# Mutating a nanobody against a DUF2383 domain-containing protein

The target is a DUF2383 domain-containing protein from Pseudomonadaceae: MSQKTEQLNELIAIIRDGQRFYEHAHDEIKDERLQALFRDMAQAKHQVIQALAVKVAANHEAPASSGTLMGKLRQAYADARATLSSDEEATYIAQLEDAEDRILEAFEDAMESAQPDVRALLAVEMPKVRACHQRMRELKKA

The starting nanobody, numbered sequentially along its chain: EVQLVESGGGVVQPGGSLRLSCVASRIFYNNLLMAWYRQTPGNQRDWLATIISETRINYADSVKGRFTVSRDNAKNTVYLQMNSLRPEDTALYYCRDLIDDYWGQGTLVTVSS

Co-folded model of the target and the binder:
């Protein structure tokens, strides 16, 4: 696996964890405005993942015989579910904002070390990553 | 979570054709990277084709010219058109979501006289 592929796969894994967390939050939250927001955020993460995965796939004629092109899905936020709290929304918002911090940091780190063609791809996707981060940061402060 | 359901398998004579379908259900979005595989008993799953993008499809050498993959994004469905079928094409056929690594349960194709 090339250094470009390894770098992209690690970034995809971090973003996928965030996507799954938004999907989980969407399914658990009752406020319809937050449901719509979390759906939009999951879709944004998916769009970024697809752009990166297409780059990874472009270098292979046959995909790996098992796992994703980017390895198995990991669920870093699996047990963040509040069981009996009236403040479930605030807990989800805080943890999702933390996930956005990690995604932004990973993107910035990847940009610093990426080769020119990967850096160009990340630069195209970076505005979406920054917008998602800022939106959740503002929601957390509210 | 994605659920993938293949259909369209059956019994066909050599030289015949079949069209397989793979319907994906997903709450939020459609994945672009989908693939077809097949498996005979006791063997590893064999890769057949991948749709990488709207216009880029890769095929295994063993099926080029006989099999064609297509997609209907409105129905979230990927198709495998199989022509000039041979007895060695007898297998359980799977679709796979390459982004999330989900597999369907498979649809059986039997090519025999």
């Amino acid at each position: 696996m090339s250094q470009k592929t390894e770098q992209l796969n690690e970034l995809i894994a971090i973003i996928r964890d965030g996507q799954r967390f938004y999907e989980h939050a969407h399914d658990e939250i009752k406020d319809e405005r937050l449901q719509a927001l979390f759906r939009d955020m999951a879709q944004a993460k998916h769009q970024v993942i697809q752009a990166l995965a297409v780059k990874v796939a472009a270098n292979h004629e046959a995909p790996a015989s098992s796992g994703t092109l980017m390895g198995k899905l990991r669920q870093a936020y699996a047990d963040a579910r509040a069981t009996l709290s009236s403040d479930e929304e605030a807990t989800y918002i805080a943890q999702l904002e933390d996930a956005e911090d990690r995604i932004l940091e990973a993107f910035e780190d990847a940009m610093e070390s990426a080769q020119p063609d990967v850096r160009a791809l990340l630069a195209v996707e970076m505005p979406k990553v920054r917008a998602c981060h800022q939106r959740m940061r503002e929601l957390k402060k509210a | 979570e994605v659920q993938l359901v293949e259909s369209g398998g059956g019994v066909v004579q050599p030289g015949g054709s079949l069209r397989l379908s793979c319907v994906a259900s997903r709450i939020f979005y459609n994945n672009l990277l989908m693939a077809w595989y097949r498996q005979t008993p006791g063997n590893q799953r064999d890769w057949l084709a991948t749709i990488i993008s709207e216009t880029r499809i890769n095929y295994a050498d063993s099926v080029k010219g006989r099999f064609t993959v297509s997609r209907d994004n409105a129905k979230n469905t990927v198709y495998l058109q199989m022509n000039s079928l041979r007895p060695e094409d007898t297998a359980l056929y799977y679709c796979r979501d390459l982004i999330d690594d989900y597999w369907g349960q498979g649809t059986l194709v039997t090519v025999s006289s």

Every structure and binding outcome here is a computed prediction, with no experimental measurement behind it.

## F28K, N30Y and I57T

In the binder's CDR1 loop, F28 rests against target E23, H26 and R39 and makes a backbone hydrogen bond to target Q43, while N30 grazes target H46 and Q50. Binder I57, in CDR2, has no steady contact. Are F28K, N30Y and I57T predicted to help, hurt or do nothing?

They help, and this variant becomes the parent sequence. Y30 gains a backbone hydrogen bond to target Q50, while K28 only brushes target E23. Lysine may suit that acidic neighbor, but several contacts disappear, and no single mutation can take the credit.

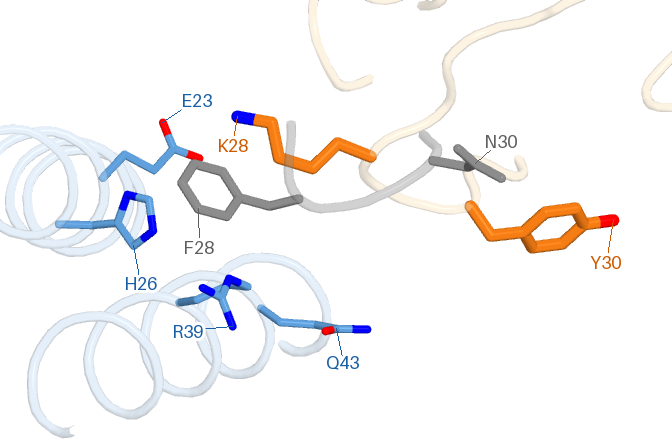
F28K and N30Y near target E23, H26, R39 and Q43, with old side chains gray, new ones orange and target residues blue. These views use one predicted model apiece and draw its polar contacts as dashes; a bond that most other predictions lack is treated as absent in the text.

## I52P, L98I and I99D

The binder's I52 in CDR2 touches target A57. In CDR3, L98 grazes target P63, and I99 lies against target H46 and Q50 while its backbone bonds to target R16. Does predicted binding go down after I52P, L98I and I99D?

Yes, it goes down. D99 forms a salt bridge with target R16, P52 meets target Q50 and V54, and I98 meets target P63. However, the pose shifts, and binder Y29 loses its hydrogen bond to target E23, which may outweigh those gains.

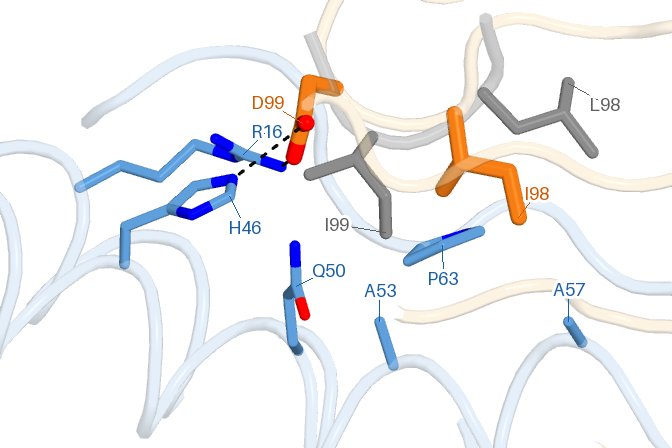
I99D and L98I near target R16, H46, Q50 and P63.

## N31L

Binder N31, in CDR1, hydrogen-bonds to target H46. Is the N31L variant expected to bind less or more avidly than the parent sequence?

Far less avidly, with no reliable pose. Leucine's side chain cannot make that bond, and its greasy bulk may fit poorly beside this polar patch.

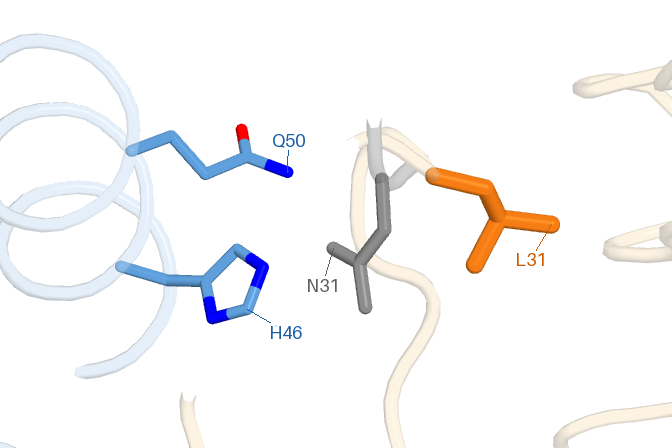
N31L beside target H46 and Q50.

## Y29I, L32Q and L33Y

In CDR1, Y29 hydrogen-bonds to target E23, L32 holds target Q50 through packing and a backbone bond, and L33 covers target A53 and A57. Is the modelled binding weaker or stronger with Y29I, L32Q and L33Y?

Much weaker, and the binder cannot be placed with confidence. Losing the bond to target E23 and crowding the two alanines with a tyrosine are both plausible causes.

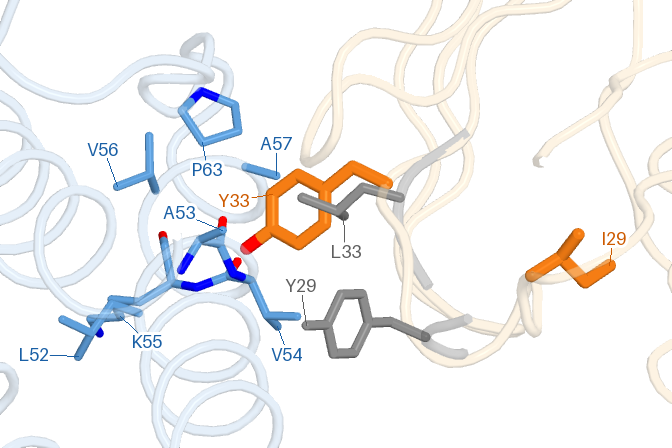
L33Y and Y29I laid onto the parent's pose, near target A53, V54, A57 and P63.

## R56A and I99R

Binder R56, in CDR2, leans on target A58, while binder I99 contacts target R16, H46 and Q50. How do R56A and I99R rate in the prediction: helpful, harmful or neutral?

Very harmful, leaving no dependable pose. An arginine at binder position 99 could repel target R16, though the loss of R56's packing may also matter.

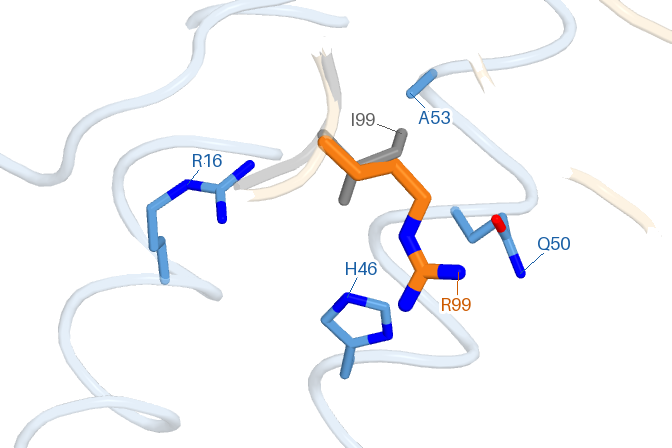
I99R laid onto the parent's pose, near target R16, H46, Q50 and A53.

## Y29Q

Besides bonding to target E23, binder Y29 lies against target Q43 and H46. Does predicted binding fall with Y29Q?

Yes, steeply, and no trustworthy pose emerges. Glutamine can form hydrogen bonds too, so this single mutation suggests that the site also needs tyrosine's reach or its flat ring.

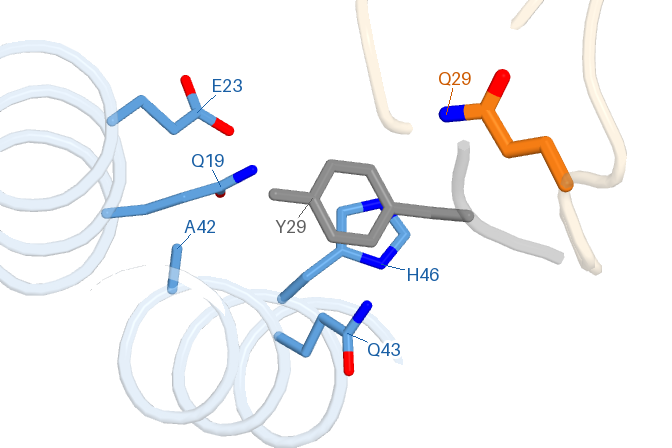
Y29Q among target Q19, E23, A42, Q43 and H46.

## L32S, L33I and I99V

Binder L32 and I99 both press against target Q50, and binder L33 sits on target A53 and A57. Should we expect less or more avid binding from L32S, L33I and I99V?

Less avid. V99 keeps the contacts of I99, and I33 sits on target A53 and V54, but S32 hardly reaches target Q50. The lost packing and backbone bond there may be responsible.

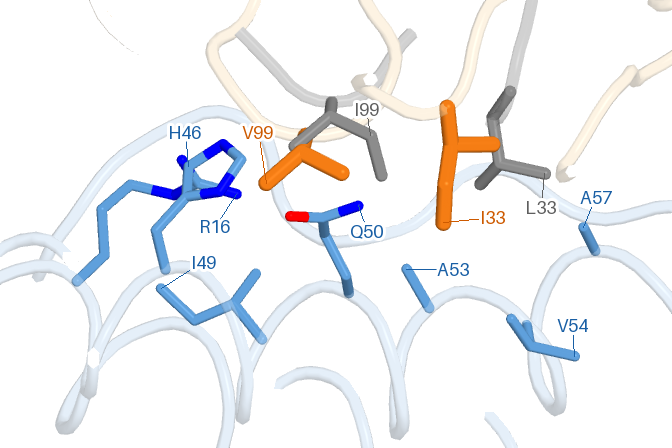
I99V and L33I near target R16, H46, Q50, A53, V54 and A57.

## K28D and L33Y

Binder K28 lightly touches target E23, and binder L33 covers target A53 and A57. Is predicted binding weaker or stronger with K28D and L33Y?

Much weaker, without a reliable pose. Aspartate may repel target E23. This is also the second poor result involving Y33, which suggests that the ring is too bulky, although neither variant isolates it.

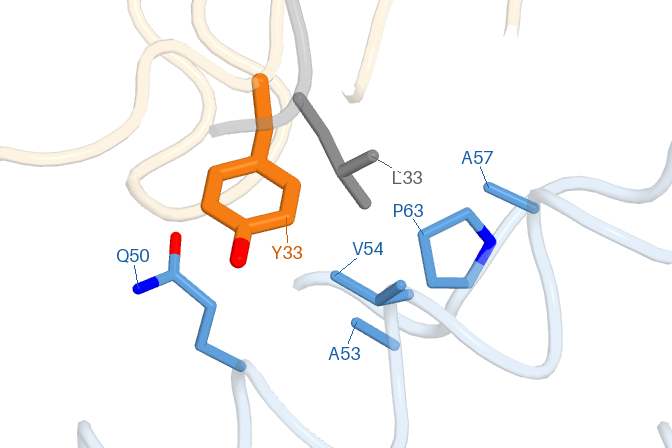
L33Y laid onto the parent's pose, near target Q50, A53, V54, A57 and P63.

## Y29F and L33I

Y29F removes the binder hydroxyl that can bond to target E23, and L33I reshapes the side chain over target A53 and A57. Does the pair help, hurt or leave computed binding alone?

It hurts badly, and the pose is uncertain. The missing hydroxyl is the likelier cause, since I33 has already appeared in a variant with a defined pose.

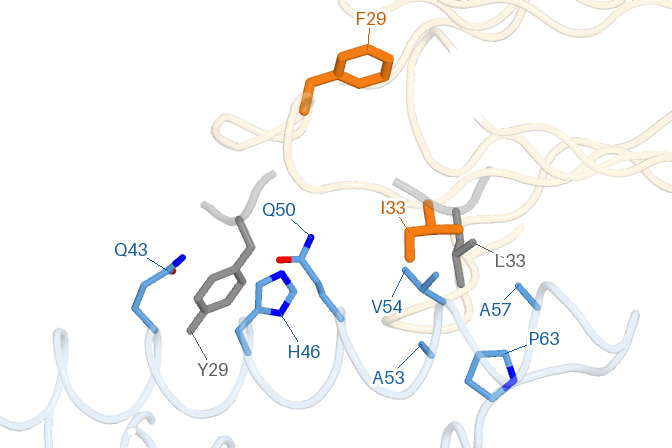
L33I and Y29F near target Q43, H46, A53, V54 and A57.

## Y30P, L32P and I99V

The backbones of binder Y30 and L32 both bond to target Q50, which binder I99 also touches. Does predicted binding drop after Y30P, L32P and I99V?

No, it stays about level, and the parent sequence is kept. Both backbone bonds disappear, but V99 adds target I49, and binder W47 and L98 pick up target H60 and P63, respectively. Those contacts, or a loop stiffened by proline, may compensate.

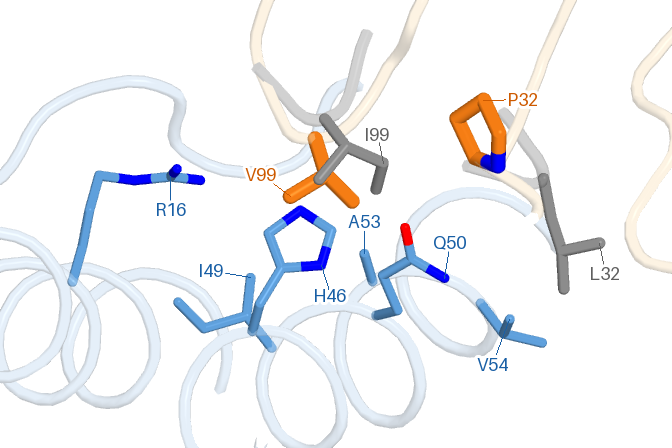
I99V and L32P near target R16, H46, I49 and Q50.

## Y30A, L32N and N58G

Binder Y30 and L32 engage target Q50, while N58 in CDR2 bonds to the backbone of target A57 and touches target H60. Is a variant with Y30A, L32N and N58G predicted to bind less or more avidly?

Less avidly. Smaller or more polar residues may loosen the loops, but without a dependable pose, contacts cannot explain the result.

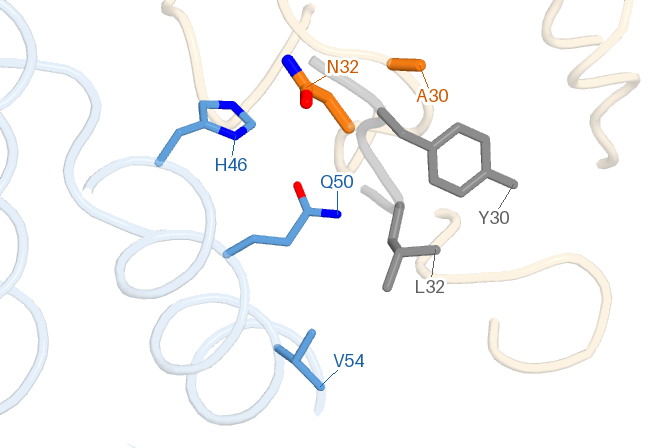
L32N and Y30A near target H46, Q50 and V54.

## L33I and I99V

Binder L33 rests on target A53 and A57, and binder I99 contacts target R16, H46 and Q50. Weaker or stronger in the prediction: the binder with just L33I and I99V?

Stronger, and this becomes the parent sequence. I33 spans target A53, V54 and A57, V99 keeps the backbone bond to target R16, and binder L98 settles on target P63. Isoleucine's branching may fit the hydrophobic patch better, though either mutation could drive the gain. The earlier variant with this pair differed only by L32S, which marks that serine as harmful.

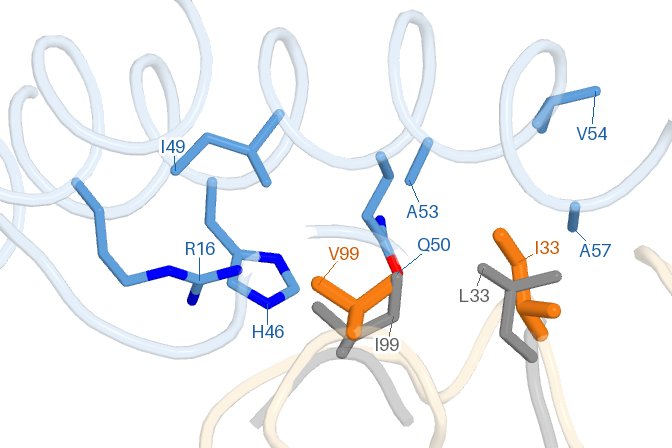
I99V and L33I near target R16, Q50, A53, V54 and A57.

## N31P

In the new parent sequence, N31 only skims target Q50. Is N31P predicted to help, hurt or make no difference?

It helps, and it joins the parent sequence. P31 has no steady target contact, but the backbone bond to target Q50 moves from binder L32 to Y30. Proline may favor a useful loop shape that leucine could not, and in this background N31 had no bond to target H46 left to lose.

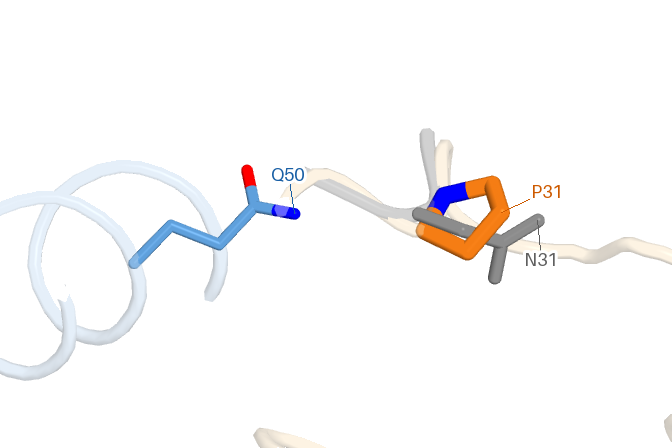
N31P near target Q50.

## Y29H and Y30L

Binder Y29 now nestles among target Q19, E23, Q43 and H46, still bonding to the glutamate, while binder Y30 bonds to target Q50. Does expected binding decline with Y29H and Y30L?

Yes, sharply. Neither new residue keeps a steady contact, and binder L32 comes away from target Q50. Histidine may be too short to replace tyrosine, although Y30L could contribute.

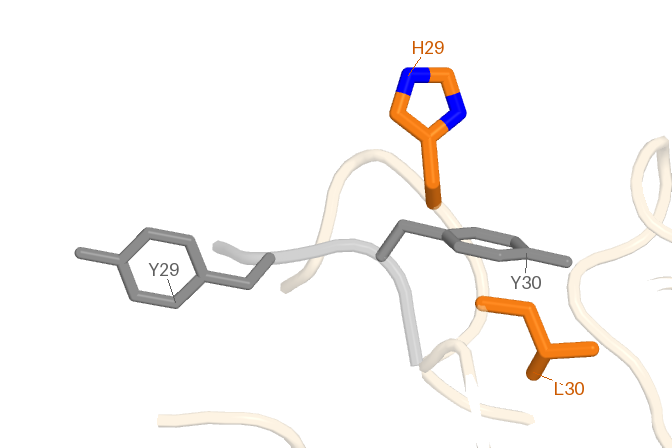
Y29H and Y30L, with the parent binder laid onto the variant's pose.

## N58E and L98Y

Binder N58 touches target H60, and binder L98 touches target P63. Is modelled binding weaker or stronger with N58E and L98Y?

Neither: it is about the same, so the parent sequence stays. Y98 reaches target A57 as well as P63, but binder I33 loses that alanine and E58 makes only glancing contact. The gains and losses may cancel.

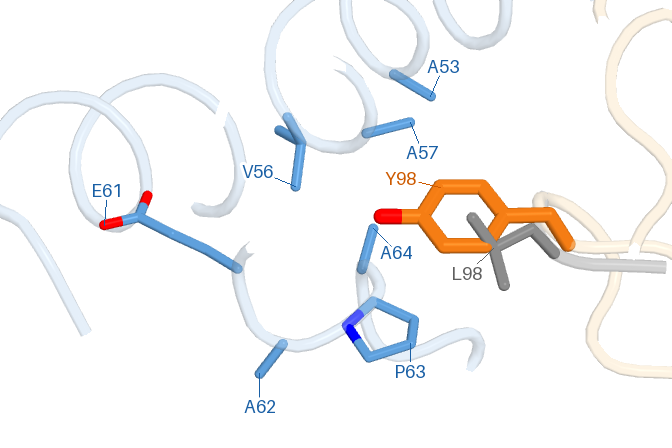
L98Y near target A53, A57 and P63.

## What this target wants

The best design carries F28K, N30Y, N31P, L33I, I57T and I99V: EVQLVESGGGVVQPGGSLRLSCVASRIKYYPLIMAWYRQTPGNQRDWLATIISETRTNYADSVKGRFTVSRDNAKNTVYLQMNSLRPEDTALYYCRDLVDDYWGQGTLVTVSS

It is predicted to bind far better than the starting nanobody, with a confidently modelled interface.

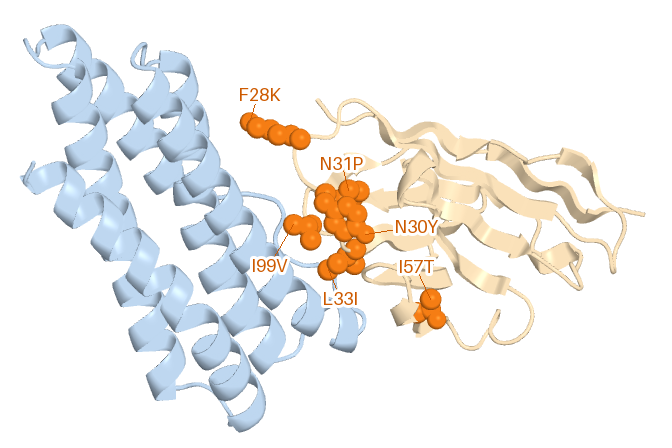
The final complex, with the target pale blue, the binder pale orange and side chains that differ from the start as orange spheres.

On the target's polar patch, the predictions favor tyrosine at binder position 29, bonded to target E23 and packed against target Q19, Q43 and H46. Every variant replacing it fares far worse. Next to it, binder K28 forms a salt bridge with target E23 in the final model. The favored loop continues with Y30, P31 and L32, which offers target Q50 a backbone bond and a leucine to pack against.

For hydrophobic packing, the predictions favor modest branched side chains: binder I33 over target A53, V54 and A57, paired with V99 beside target Q50. Binder L98 covers target P63, where tyrosine also seems tolerated. Binder D100 pairs with target R16 and H46, and binder D101 bonds to target S65, though neither aspartate is tested by mutation.

The predictions argue against leucine at binder position 31 and serine at 32. Less certainly, because these appear only alongside other mutations, they also disfavor aspartate at 28, tyrosine at 33 and either charge at 99.